A lone tryptophan sat near the middle of the binding site on the target, a WYL domain-containing protein from Psychrobacter sanguinis. The binder was a 65-residue minibinder. All structures and effects on binding were computed by modelling the interface, and none was measured.

Target sequence: MILRLKINHIAAQHLTERPLSNDQTLEKLDEKNLLLTATVMNTVRLEDWLISMSHMSEVLEPVKLREMIIDRLTDGLNQYTK

Starting binder: NNPNEGLSPGQRKRREELRLRLLGRLARLYRQLSEADDNGAGQAEIRKIFRQMHEVLDLEDKYLP

Folding the sequences together gives this model.
Amino acid sequence: MILRLKINHIAAQHLTERPLSNDQTLEKLDEKNLLLTATVMNTVRLEDWLISMSHMSEVLEPVKLREMIIDRLTDGLNQYTK
Amino acid sequence: NNPNEGLSPGQRKRREELRLRLLGRLARLYRQLSEADDNGAGQAEIRKIFRQMHEVLDLEDKYLP
């Protein structure tokens, strides 16, 4: 799948040294954020990584992955807010 | 035979336990990274966090391919 991820600039700095894929690109969106584009497999490792850094990113595409991340975060939040 | 099912139940359990432990470590490192950025930390402190993240990712590549 082609991942499109809005990512905080400090987190993006890490990915220049350890890219997600051979075809990874990073494009500046604003002063604090970049757009990461990479062809990746939809694995448990990828989903866990996205959750681990969810305060520093937003999945834009694929929409199915974005919705899954939203669902996991919402389920977690609901444990605290009723 | 599905080659993706080559692990025993015990091996799968140990793999899952390792995965969750490394995920917890990685999540804490990303929290440290955002806090360091918010506090205006210098590049030396940021690089130290990156090195720890690389250690976690190397362990994942080795044991959780």

The binder's first helix lay along the target's tryptophan, W49, and its neighbours D48, S52, M53, H55 and M56. Its second helix faced the target's H14, E17, R18 and R45. Each trial made one or two swaps in the template, the best design up to that point.

## Trial 1: A27N+M53N

Predicted affinity for the A27N+M53N variant went down. On the first helix, binder N27 hydrogen-bonded to the backbone of target S52, where alanine had simply packed. On the second, N53 gave up methionine's steady contact with target H14, probably being too short and polar to cover the ring. The starting design remained the template.

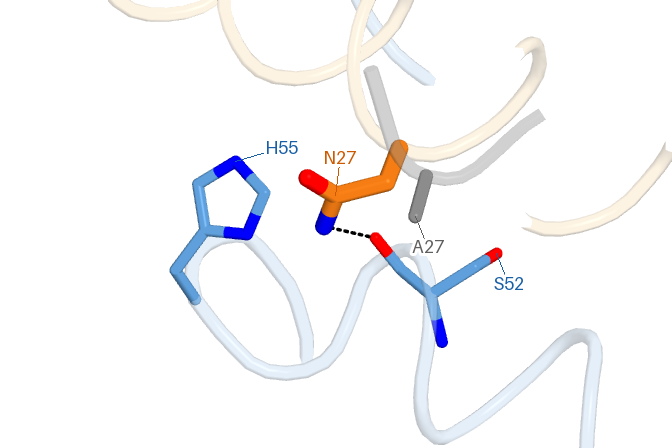
A27N beside target S52 and H55, with the old side chain in gray, the new one in orange and target residues in blue. Here and below, any dashes link polar atoms that lie close in one sampled model; the discussion ignores those that don't recur across predictions.

## Trial 2: M53L

With M53L on the binder, predicted affinity increased relative to the template. Leucine packed against target H14 as methionine had, while binder Y30 gained packing and a hydrogen bond with H14, and binder L33 reached target A11. The less flexible hydrophobic side chain may have helped its neighbours settle. M53L was carried forward.

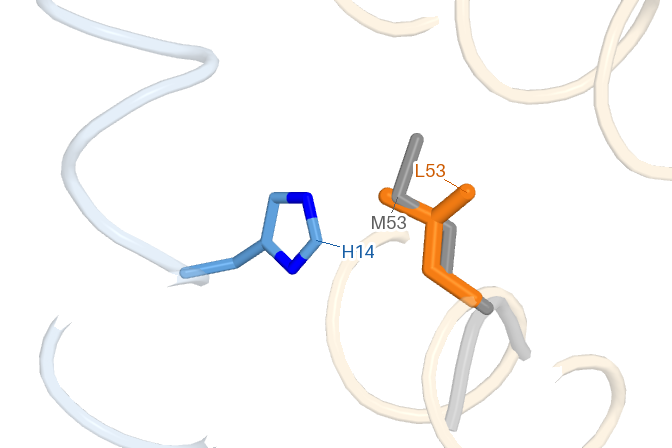
M53L beside target H14.

## Trial 3: Y30N+L53H

Against Y30N+L53H, the template was predicted to be much the better binder. Binder Y30 had touched target H14, W49, S52, M53, H55 and M56, a span asparagine could hardly cover, and histidine put a polar ring in place of the leucine against H14. The variant could not be placed reliably on the target, and either swap could have been responsible.

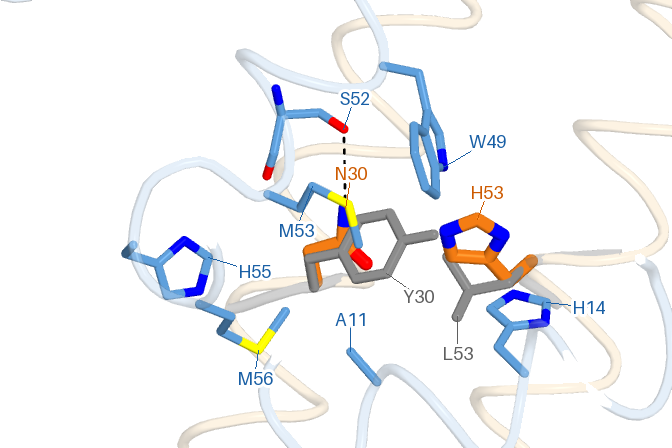
Y30N+L53H with target H14, W49, S52, M53, H55 and M56.

## Trial 4: A27G+L57V

Of the template and the A27G+L57V variant, the better predicted binder was the template, by a wide margin. Binder G27 only grazed target S52. On the second helix, V57 lost leucine's packing and backbone hydrogen bond with target R18. Both swaps removed contact surface, and both residues suit helices less well than those they replaced.

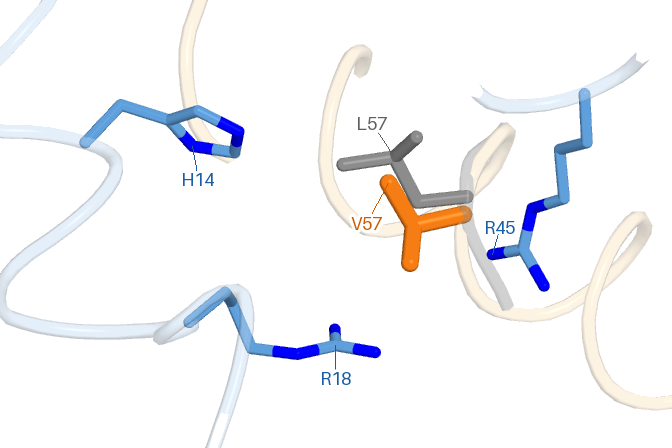
L57V beside target H14, R18 and R45.

## Trial 5: Y30Q+L64W

Predicted affinity for Y30Q+L64W fell sharply, and no dependable bound arrangement emerged. Glutamine could offer hydrogen bonds but not tyrosine's flat face against target W49, M53 and M56. Binder L64, in the terminal loop, had only brushed target R45, so the lost tyrosine seemed the likelier cause, although it was not tested alone.

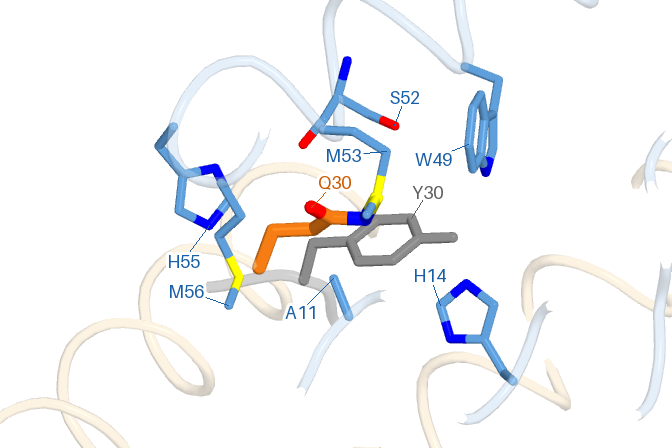
Y30Q with target H14, W49, S52, M53, H55 and M56.

## Trial 6: L26F+H54W

With L26F+H54W, computed affinity dropped far below the template's. Binder L26 had lain at the edge of target W49 and S52, while H54 had hydrogen-bonded to target H14 and packed against H14 and R18. The larger rings may have crowded the interface, but the modelled complex was too uncertain to show this.

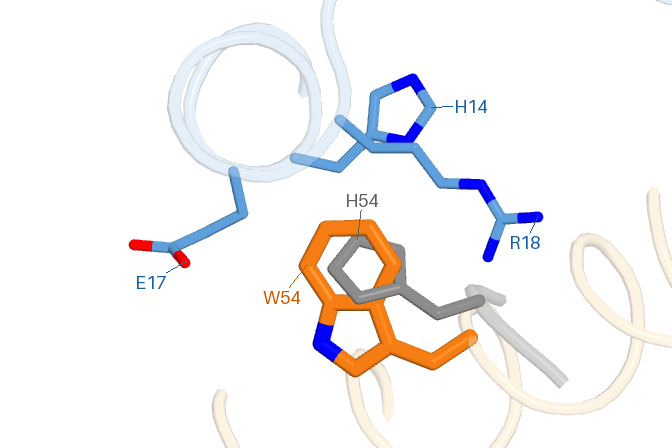
H54W beside target H14, E17 and R18.

## Trial 7: L33M+D61F

L33M+D61F was expected to leave the template the far stronger binder. On the first helix, M33 kept leucine's contacts with target I10, A11 and M56. Near the end of the second, F61 packed on target R45 but forfeited aspartate's salt bridges to R18 and R45. Removing the charge beside these arginines was the more plausible cause.

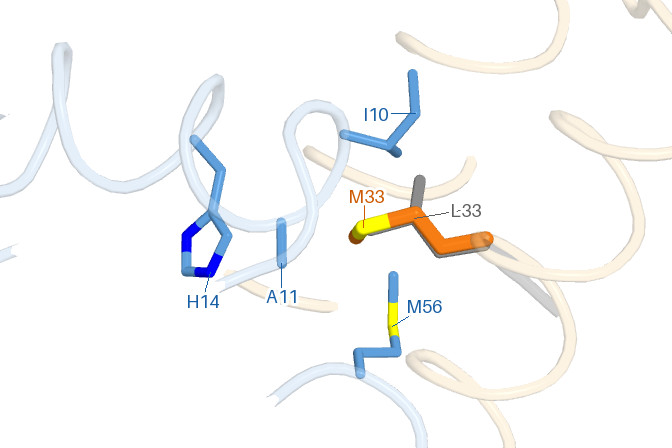
L33M beside target I10, A11, H14 and M56.

## Trial 8: L26N+Y30L

Between the template and L26N+Y30L, the prediction strongly favored the template. Binder position 26 stayed peripheral. L30 still packed against target S52, M53 and M56 and kept the backbone hydrogen bond to H55, but lost tyrosine's packing and hydrogen bonds with H14 and W49. Hydrophobic bulk alone apparently did not replace the hydroxyl-bearing ring.

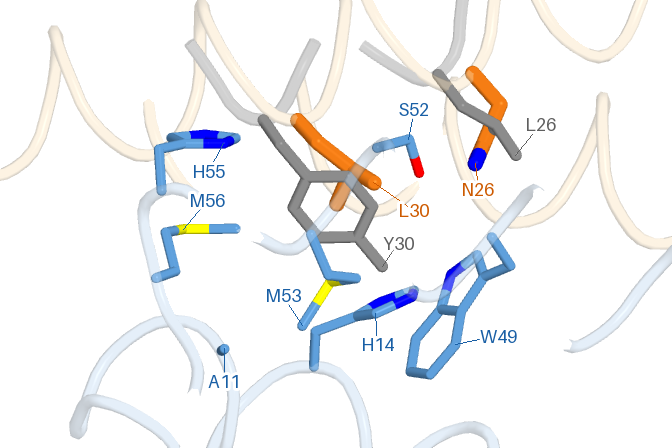
L26N+Y30L with target H14, W49, S52, M53, H55 and M56.

## Trial 9: L57F+E60Q

Predicted affinity for L57F+E60Q went up. Binder F57 kept leucine's contacts with target R18 and added packing against H14 and W49, linking the two sides of the site. Q60 traded a salt bridge with target R45 for a hydrogen bond and packing. The ring's reach offered an explanation, though neither swap was isolated. Both entered the template.

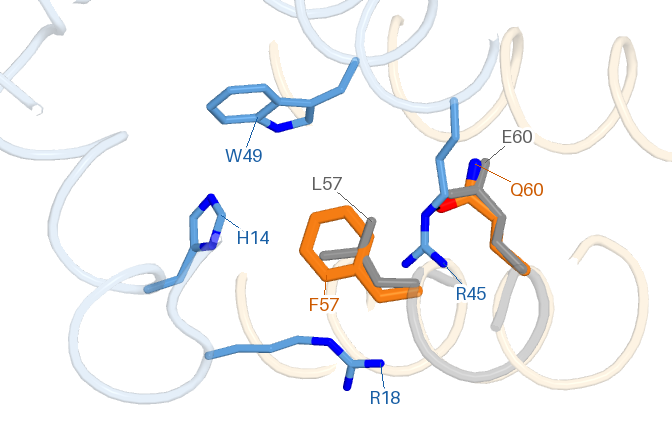
L57F+E60Q with target H14, R18, R45 and W49.

## Trial 10: A27V+F57Y

With A27V+F57Y, modelled affinity decreased relative to the template. Binder V27 still packed on target S52. Y57 kept phenylalanine's packing partners and gained a hydrogen bond to target W49, but binder Y30 lost touch with target H14 and M56. The added hydroxyl may have disturbed the surrounding fit.

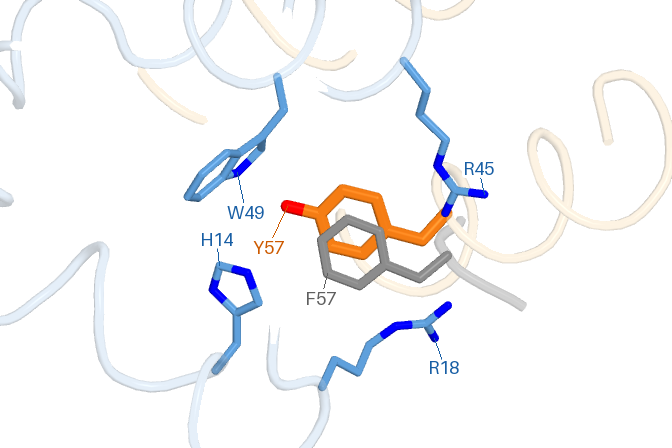
F57Y beside target H14, R18, R45 and W49.

## Trial 11: A27S+F57Y

The template was predicted to outperform A27S+F57Y. Binder S27 kept the contact with target S52, while Y57 packed on target H14 and R18 but no longer on W49. Binder Y30 again lost H14 and M56. The repeat pointed toward the shared F57Y, without clearing either swap at position 27.

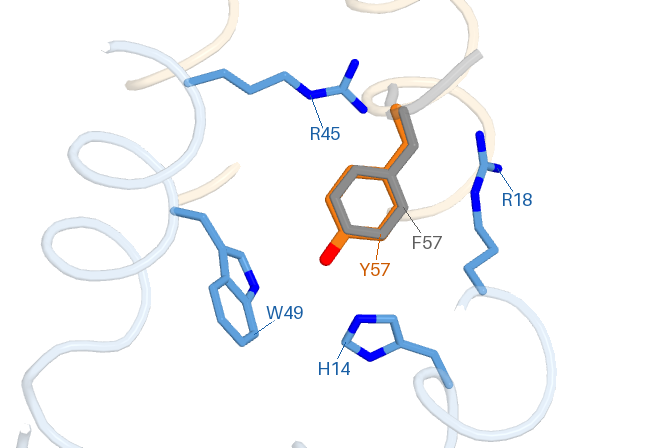
F57Y with target H14, R18, R45 and W49.

## Trial 12: S34Y+F57E

Of the template and S34Y+F57E, neither was clearly the better predicted binder. On the first helix, Y34 replaced serine's hydrogen bond to target H55 with packing and still touched M56. Binder E57 gave up aromatic packing for a hydrogen bond to target H14 and a salt bridge with R18. The gains and losses may have cancelled, and the template was kept.

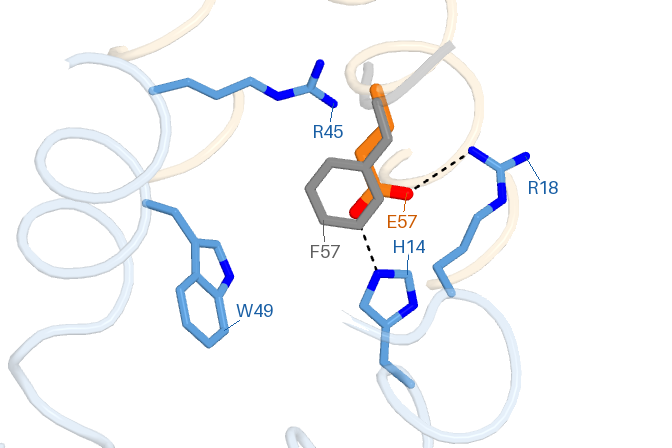
F57E beside target H14, R18, R45 and W49.

## Trial 13: H54P

Predicted affinity for H54P went down steeply. Binder H54 had packed on target E17 in this template, whereas proline scarcely reached R18, and binder Y30 lost its hold on target H14. Proline cannot donate a backbone hydrogen bond and probably distorted the second helix where it crossed the site.

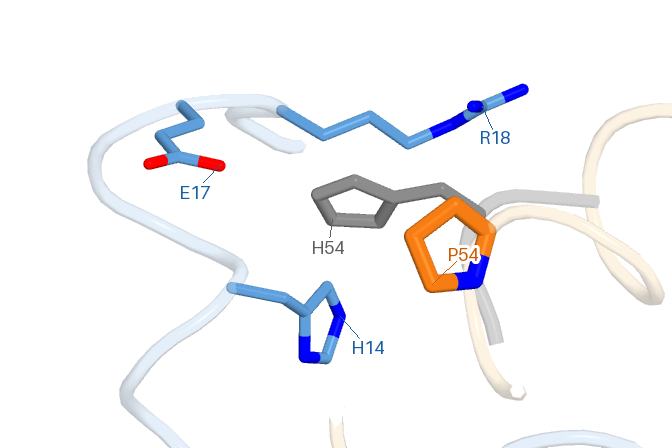
H54P beside target H14, E17 and R18.

## Trial 14: Y30S+D58Q

With Y30S+D58Q, expected affinity fell far short of the template's, and the binder found no credible position on the target. Serine was too small to fill tyrosine's place beside target W49, and neutral glutamine could not keep binder D58's salt bridge with target R18. Their separate costs could not be told apart.

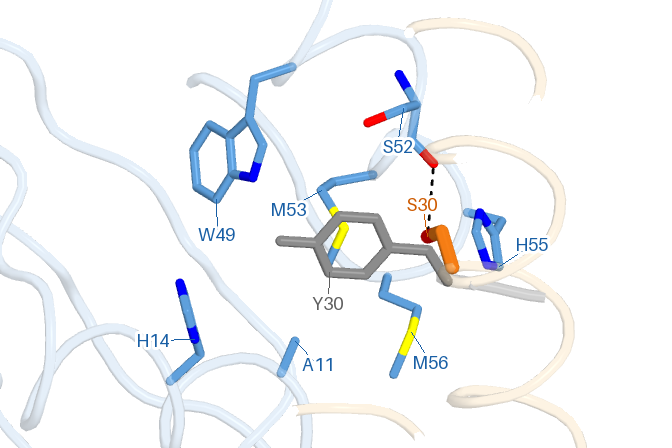
Y30S with target H14, W49, S52, M53, H55 and M56.

## Trial 15: A27I+H54N

A27I+H54N was predicted to outperform the template. Binder I27 packed on target S52 with a larger hydrophobic side chain. N54 exchanged histidine's packing on target E17 for a hydrogen bond to H14 and a backbone hydrogen bond to R18. Binder Y30 lost its H14 contacts, which were therefore probably dispensable. A compact polar residue seemed to suit position 54, but the credit belonged to the pair, and both swaps were kept.

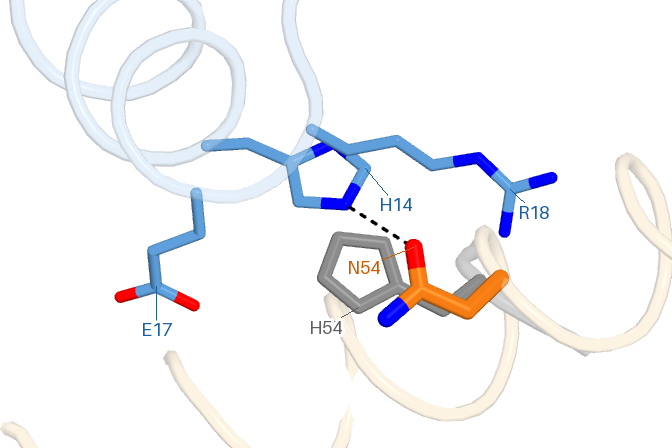
H54N beside target H14, E17 and R18.

## Trial 16: Y30I+F57E

Of the template and Y30I+F57E, the template was by far the better predicted binder. Binder I30 touched only target M53, losing W49, S52, H55 and M56. E57 again bonded to target H14 and R18 but lacked phenylalanine's contact with W49. Since F57E had been tolerated alongside S34Y, the loss of tyrosine was the likelier cause.

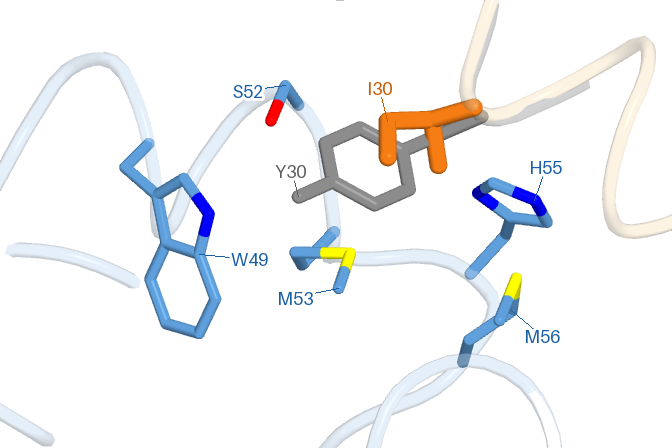
Y30I beside target W49, S52, M53, H55 and M56.

## The best design

The best design came from trial 15 and carried A27I+M53L+H54N+L57F+E60Q. Its interface was modelled with confidence, and it was predicted to bind far better than the starting design.

Final binder: NNPNEGLSPGQRKRREELRLRLLGRLIRLYRQLSEADDNGAGQAEIRKIFRQLNEVFDLQDKYLP

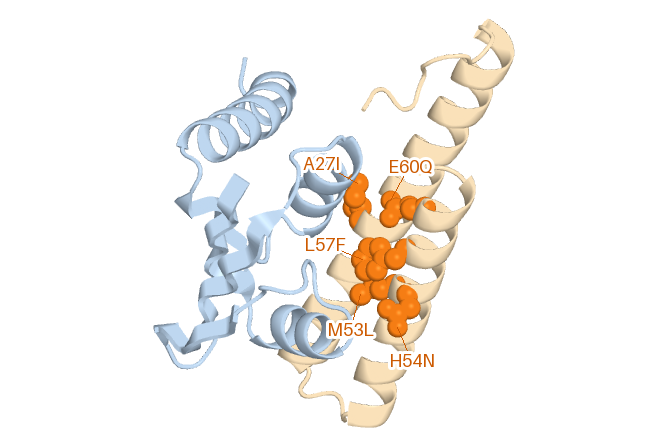
The final complex, with the target in pale blue, the binder in pale orange and the side chains that differ from the start as orange spheres.

## What the target favored

The predictions favored tyrosine at binder position 30, hydrogen-bonded to target W49 and packed against W49, S52, M53 and M56. Every variant lacking it fared far worse, although each carried a second swap. Nearby, they favored a design with isoleucine at binder position 27 against target S52, though the contacts did not explain why it should differ from valine.

On the binder's second helix, the predictions favored leucine at 53 against target H14, the only gain traced to a single swap. They also favored asparagine at 54 bonding to H14, and phenylalanine at 57 spanning target H14, R18 and W49. Glutamate at 57 was tolerated in one pairing. The target's R18 and R45 appeared to want the acidic binder residues D58 and D61, while neutral glutamine served at 60.

The clearest single swap to avoid was proline at binder position 54. Paired swaps also argued against glycine at 27, polar residues at 53, tryptophan at 54, valine or tyrosine at 57, and removing the charge at 58 or 61.